A proline in a loop marks this site on a putative pterin-4-alpha-carbinolamine dehydratase from Sphaerotilus. Just before it in the chain is a helix bearing leucines, an alanine and an arginine, and just after it is a short strand. The binder is a 92-residue minibinder. All structures and binding outcomes here are computational estimates, and none has been measured.

Target sequence: MQHQDLLDPDALRLALAELPLWTLDTERGTLTRRLRFASFAEAFGFMAEIALHAERHDHHPEWFNVYNRVDVAWTSHDVQGVSARDVVMARLCDAAAARRLQTPAP

Starting binder sequence: SKEIEKVRQKVIDEIEKFRKKNPSIKIEYELKIDEKIPLNKLIVRFINKDDPEDEQEVNIAFVPDKNGIVLVKFEAEVGGIPFSLEIEEKVQ

Co-folded model of the target and the binder:
Amino acid sequence: MQHQDLLDPDALRLALAELPLWTLDTERGTLTRRLRFASFAEAFGFMAEIALHAERHDHHPEWFNVYNRVDVAWTSHDVQGVSARDVVMARLCDAAAARRLQTPAP
Amino acid sequence: SKEIEKVRQKVIDEIEKFRKKNPSIKIEYELKIDEKIPLNKLIVRFINKDDPEDEQEVNIAFVPDKNGIVLVKFEAEVGGIPFSLEIEEKVQ
């Protein structure tokens, strides 16, 4: 376990200020967002894009999908909390969601 | 600080304008202090009165950057009704 990935409180505060659609649960050490897409296809496309990022970064989500809803959670079990890796993935999620939530479903 | 309180009130004022125009949307506010990472947040829940499972929670932290600037920016959509906010204020 390498402690350099754990965000110090000031860095975490700044990161959270830039992630208002994400909820931090400090007791569980999770960063979560609930997304609702226009269709299952858009939800699946979001998940597929994030899956590729997750594999590239070797950091994978805990998530739930039913139809057009995706609940995404990021946590870093090796440091028992939220790390810089979680923040990176949350930002990728925001970008992928923004591209799909601004476009009407086919 | 007084400047941060002014930014928070400005955010609330904009959200209240949205609420008044959209009676189908319920708005709940909560001020939360996280003792583990000292962070004061304004939590705003947008709730579709006709489908309460259709909701969005926004966690707004008022944290000045290195230049003393607080940026609050987010988009939300509840009940098919979009809301967008961008407020940038120098507080230091």

In the starting model, binder I37, L39, A61 and V63 cover the target helix around R13 and A17, while binder V58 and F74 rest on the proline, target P20. Binder N59 hydrogen-bonds to the target's P20 backbone and to T23. Mutations always refer to the binder, and each variant is compared with the parent sequence, the best design so far.

With A61E, predicted binding is greatly reduced. The loop alanine sits against target A17, whereas the glutamate variant has no reliable bound model. A longer, charged side chain probably fits poorly against this small nonpolar patch.

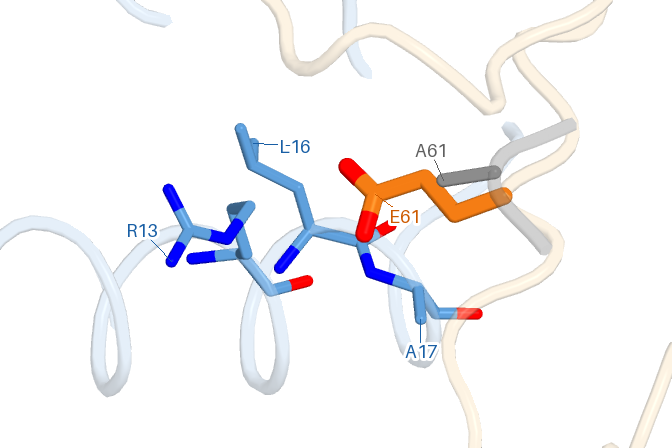
A61E is laid onto the parent's pose near target R13, L16 and A17, with the old side chain gray, the new one orange and target residues blue. Dashes in these pictures mark polar contacts in a single prediction; the text counts only contacts that most of the models share.

V58I/F74K reduces predicted binding. Both original strand residues lie against target P20. I58 loses steady contact, while K74 hydrogen-bonds to the target backbone at P20 and W22. The binder shifts, breaking the backbone bond between its N59 and target P20, along with polar links to target T23 and R34. The new bonds apparently do not make up for this.

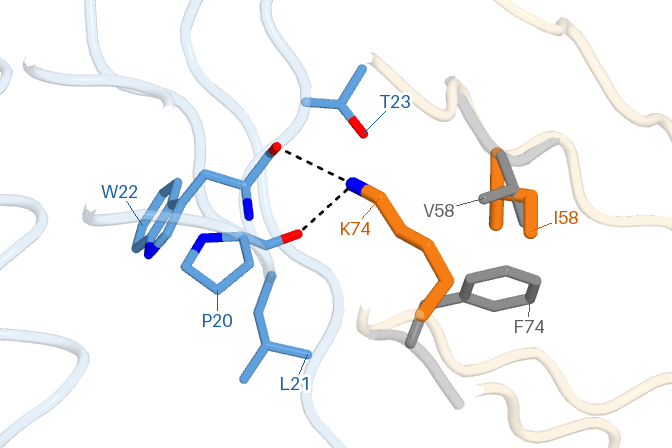
V58I/F74K is shown near target P20, L21, W22 and T23, with the old binder laid onto the new pose.

N59K/V63R is computed to be strongly unfavorable, and no dependable pose emerges. In the parent, N59 bonds to target P20 and T23, and V63 nestles against target R13, L14 and A17. Long, positive side chains could disrupt either spot.

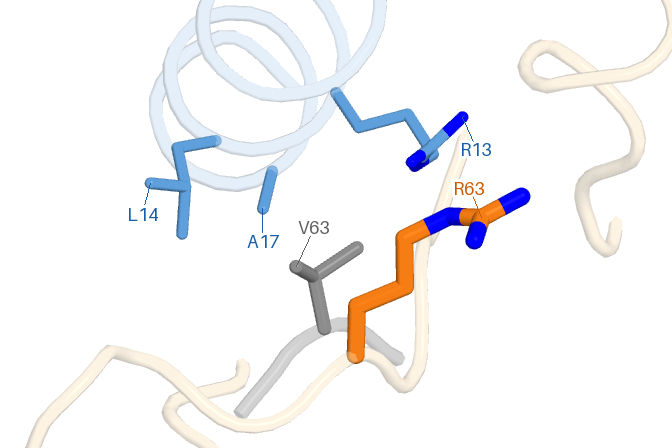
V63R is laid onto the parent's pose beside target R13, L14 and A17.

D51R/D54E leaves predicted binding essentially unchanged. Both aspartates only graze target R36; R51 has no steady contact, while E54 lies against that arginine. The salt bridge from binder E55 to target R34 disappears, suggesting that it is dispensable.

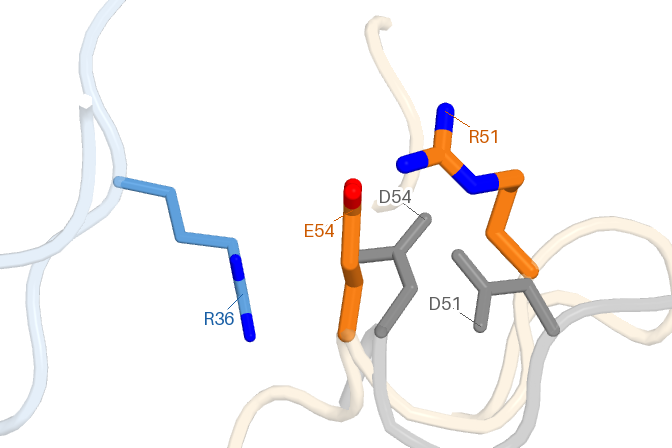
D51R/D54E is shown near target R36.

For D34P/V63A, predicted binding falls sharply, and the binder cannot be placed with confidence. Proline lacks the polar side chain that D34 offers target T26 and may distort the binder's strand, while alanine offers the target helix less surface than valine. Either could be responsible.

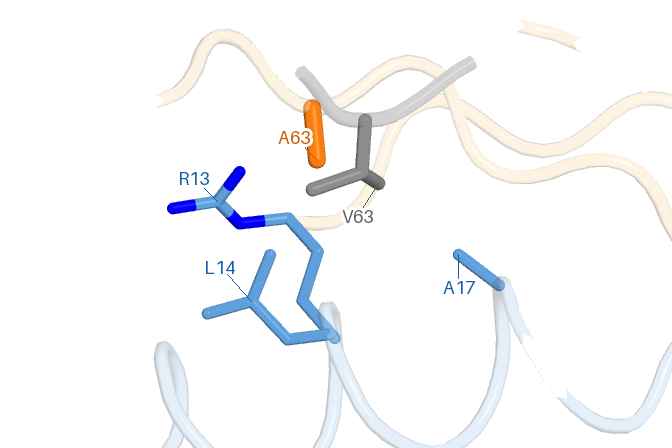
V63A is shown beside target R13, L14 and A17.

D34E/Q56V also greatly reduces predicted binding, leaving no trustworthy pose. In the parent, D34 bonds to target T26 and Q56 leans on target L21. Glutamate keeps the charge but extends its reach, and valine is shorter and branched, so the geometry at either position may matter.

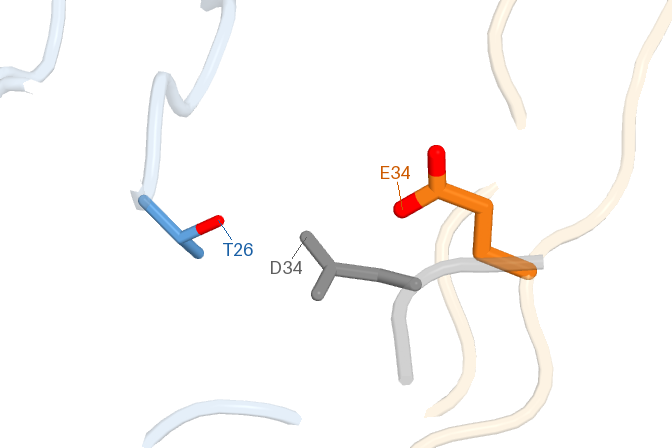
D34E is laid onto the parent's pose beside target T26.

With E53D/E57Q, predicted binding is improved, and this becomes the parent sequence. Position 53 remains at the fringe, near target R34 and R36. Q57 gives up the glutamate's hydrogen bond to target T23 and only brushes that region, but binder N59 gains a bond to the target P20 backbone. Better seating of N59 may explain the gain.

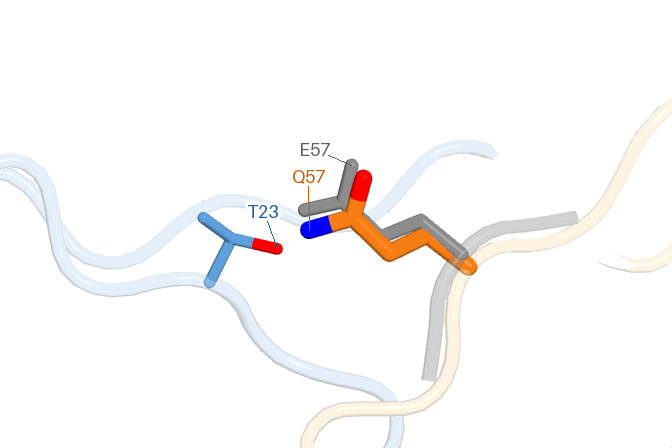
E57Q is shown beside target T23.

I37L/A61K is computed to be highly unfavorable, with no reliable complex. I37 in the parent's loop lies against target L12, R13 and L24, and leucine changes its shape. Lysine, like the earlier glutamate, puts a long, charged group where A61 meets target A17, so the loss cannot be pinned on leucine.

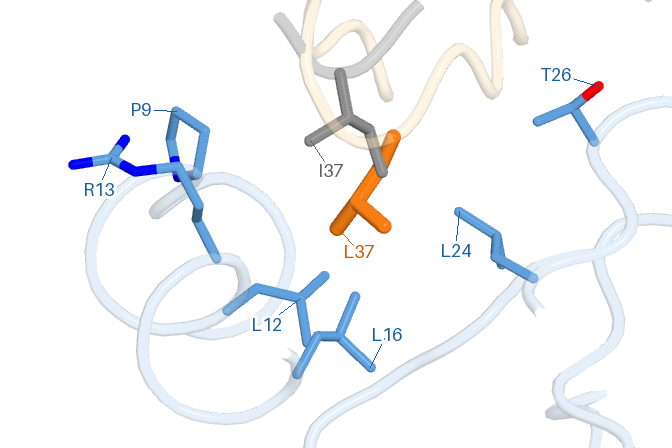
I37L is shown among target P9, L12, R13, L16, L24 and T26.

Predicted binding drops steeply with E55Q/Q57N. Neutralizing strand position 55 removes the salt bridge to target R34, and the shorter N57 no longer reaches target T23. That bridge was lost earlier without penalty, and binder D34 gains a bond to target T26, so the contacts do not readily explain the drop.

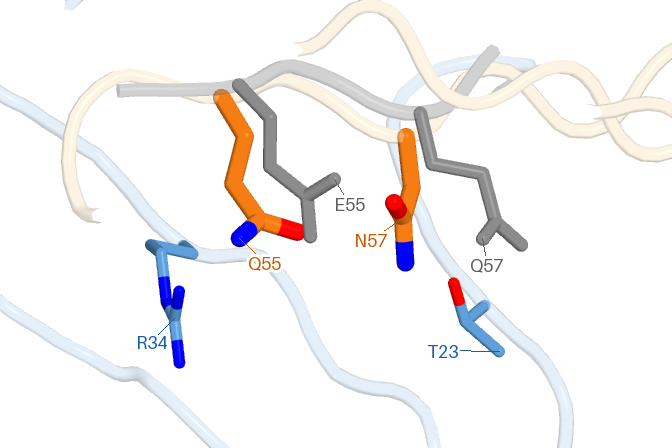
E55Q/Q57N is shown with target T23 and R34.

E75V/P82F improves predicted binding, and both mutations are carried forward. V75 trades a hydrogen bond to target Q102 for a light touch on target L21. F82 grazes target L101 and Q102, where proline had no steady contact. Extra nonpolar surface may help, although these contacts are too faint to settle the cause.

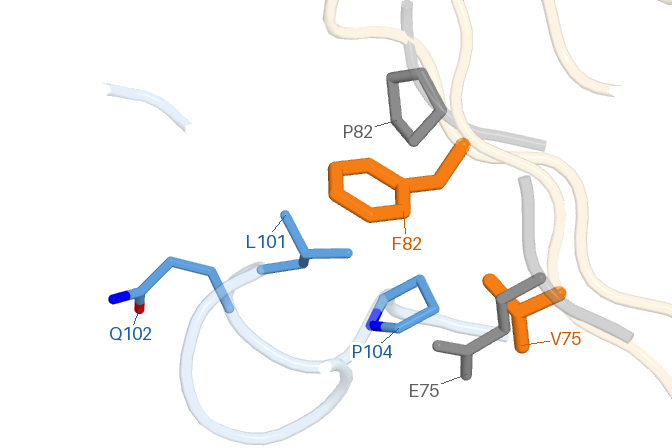
E75V/P82F is shown near target L101, Q102 and P104.

N59M/F82L brings a large reduction in predicted binding. Methionine keeps the backbone-to-backbone bond with target P20 and lies against target T23 and L24, but loses the asparagine's other bonds to P20, W22 and T23. L82 loses the faint contacts of F82. The missing polar network is the likelier cause, though it is not tested alone.

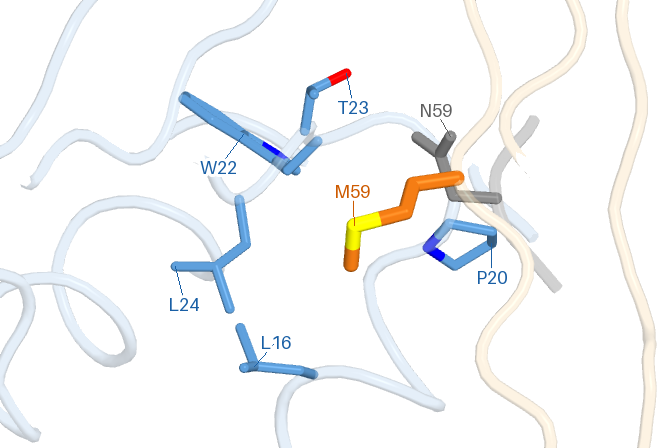
N59M is shown among target L16, P20, W22, T23 and L24.

With S84Y, predicted binding is about the same. Neither side chain at this strand position steadily touches the target, so the added ring appears to have nothing to grip.

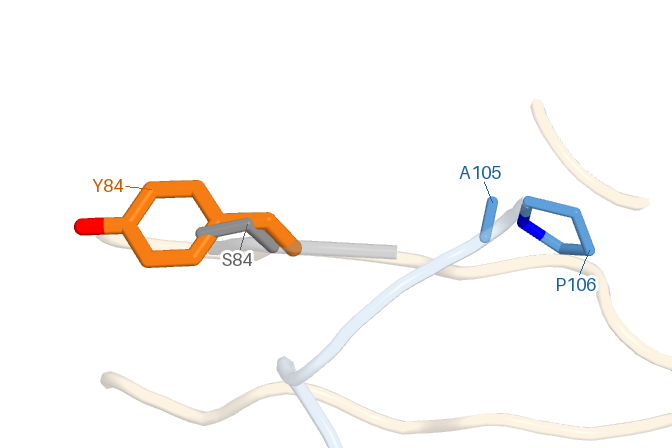
S84Y is shown with target A105 and P106.

P38D/K41Y is computed to be favorable and becomes the parent sequence. D38, like the proline, only skims target R13, while Y41 lightly reaches target L16 and L24, which lysine did not. Binder I37 gains a backbone hydrogen bond to target R13, and binder D65 meets target L14, although I37 leaves target T26 and N59 loses a bond to target P20. The pair may settle this region better against the helix.

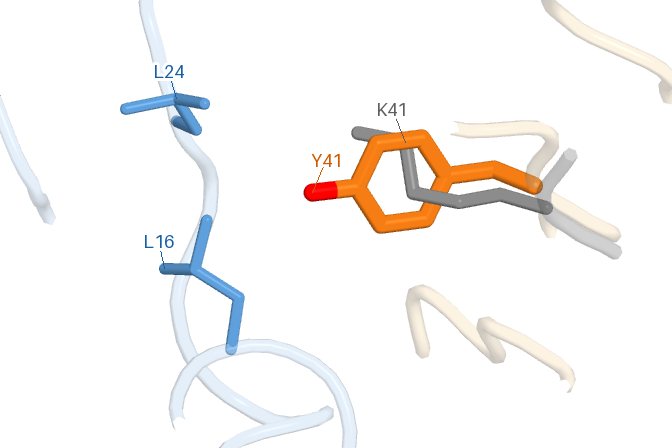
K41Y is shown beside target L16 and L24.

For K36R/D65F, predicted binding is much reduced. R36 in the binder's loop keeps the lysine's contacts with target T26 and adds target E27. F65 stays on target L14 and adds target E18. Contacts grow rather than shrink, so they leave this loss unexplained.

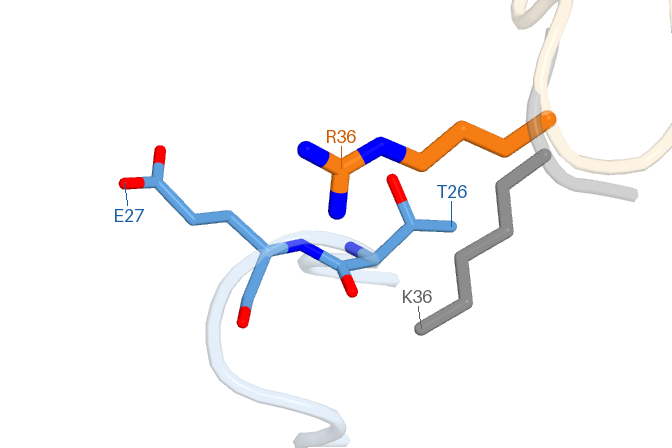
K36R is shown with target T26 and E27.

I37E/V63Y strongly reduces predicted binding. E37 loses the isoleucine's hold on target L12, R13 and L24, while Y63 keeps target R13 but leaves L14 and A17. Binder L39 also leaves the helix. A new salt bridge from binder D38 to target R13 seems unable to replace so much nonpolar packing.

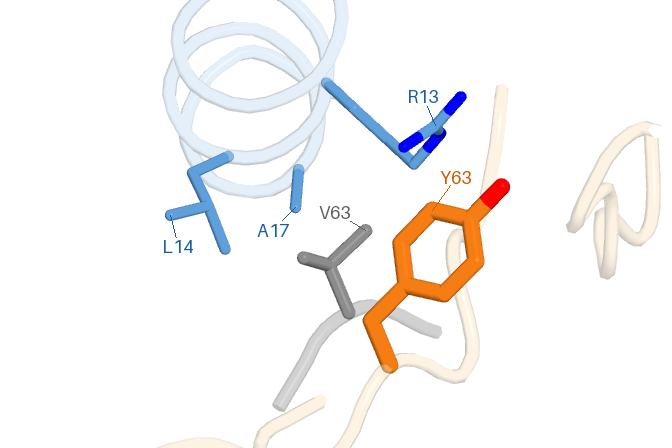
V63Y is shown beside target R13, L14 and A17.

V58A leaves predicted binding effectively unchanged. Alanine only brushes target P20 and L21, which valine covered, but binder Q56 takes up contact with L21 and binder I37 regains target T26. These adjustments may offset the smaller side chain.

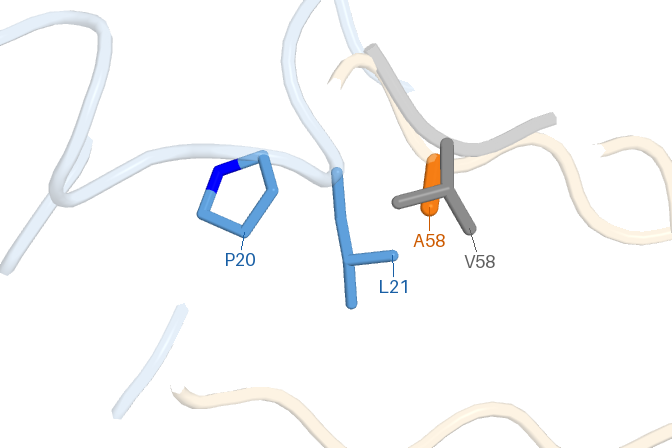
V58A is shown beside target P20 and L21.

N59G/V63R is computed to be very unfavorable and yields no credible pose. Glycine removes the amide that can bond to target W22 and T23, and arginine again replaces the compact valine next to target R13, where like charges could repel.

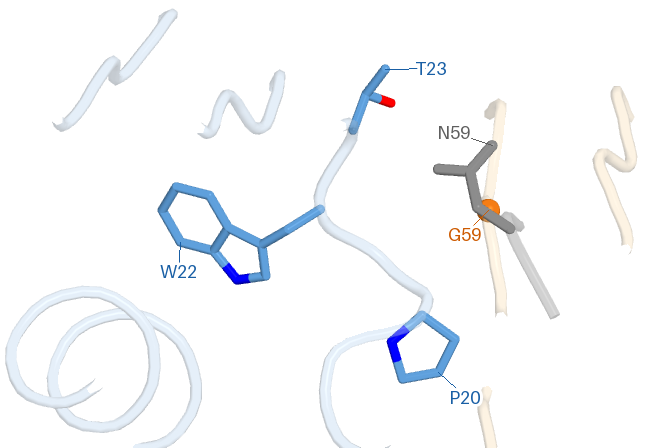
N59G is laid onto the parent's pose near target P20, W22 and T23.

With I37W, predicted binding is improved, and the mutation is kept. Tryptophan retains the contacts with target L12 and L24 and the backbone bond to R13, and it now also packs against R13 and L16. Binder D38 gains a salt bridge and a backbone bond to target R13, and binder N59 recovers its extra bond to target P20. Binder L39 and D65 release target L16 and L14, respectively. The broad ring probably fills this leucine-lined surface more fully than isoleucine.

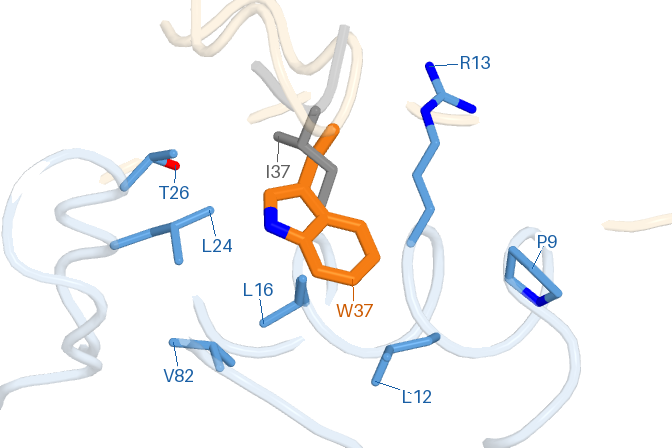
I37W is shown among target P9, L12, R13, L16, L24, T26 and V82.

The best design overall carries I37W/P38D/K41Y/E53D/E57Q/E75V/P82F. Its modelled interface is confident, and its predicted binding is greatly improved over the start.

Final binder sequence: SKEIEKVRQKVIDEIEKFRKKNPSIKIEYELKIDEKWDLNYLIVRFINKDDPDDEQQVNIAFVPDKNGIVLVKFVAEVGGIFFSLEIEEKVQ

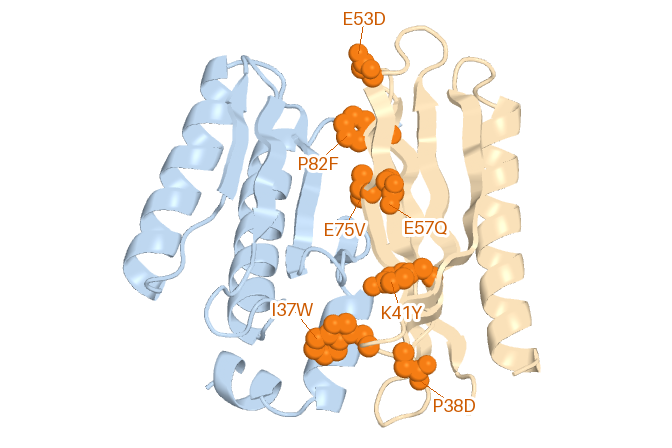
The final complex shows the target in pale blue and the binder in pale orange, with side chains that differ from the start as orange spheres.

For this target, the predictions favor a large aromatic at binder position 37, spanning target L12, R13, L16 and L24, with an aspartate at 38 to pair with R13. They favor small nonpolar residues at 61 and 63 against the target helix around A17, and asparagine at 59 to bond with target P20, W22 and T23. Binder D34 and K36 hold target T26, and binder L39 rests on target R13. Position 58, over target P20, accepts valine or alanine.

The predictions argue against long, charged residues at 61 and, less directly, against charge at 37 or replacing D34, N59 or V63. Those latter changes come only in pairs, so their individual costs remain uncertain. An added contact or salt bridge is not in itself a sign of better predicted binding; the favored designs keep both the nonpolar cover on the target helix and the hydrogen bonds around its proline.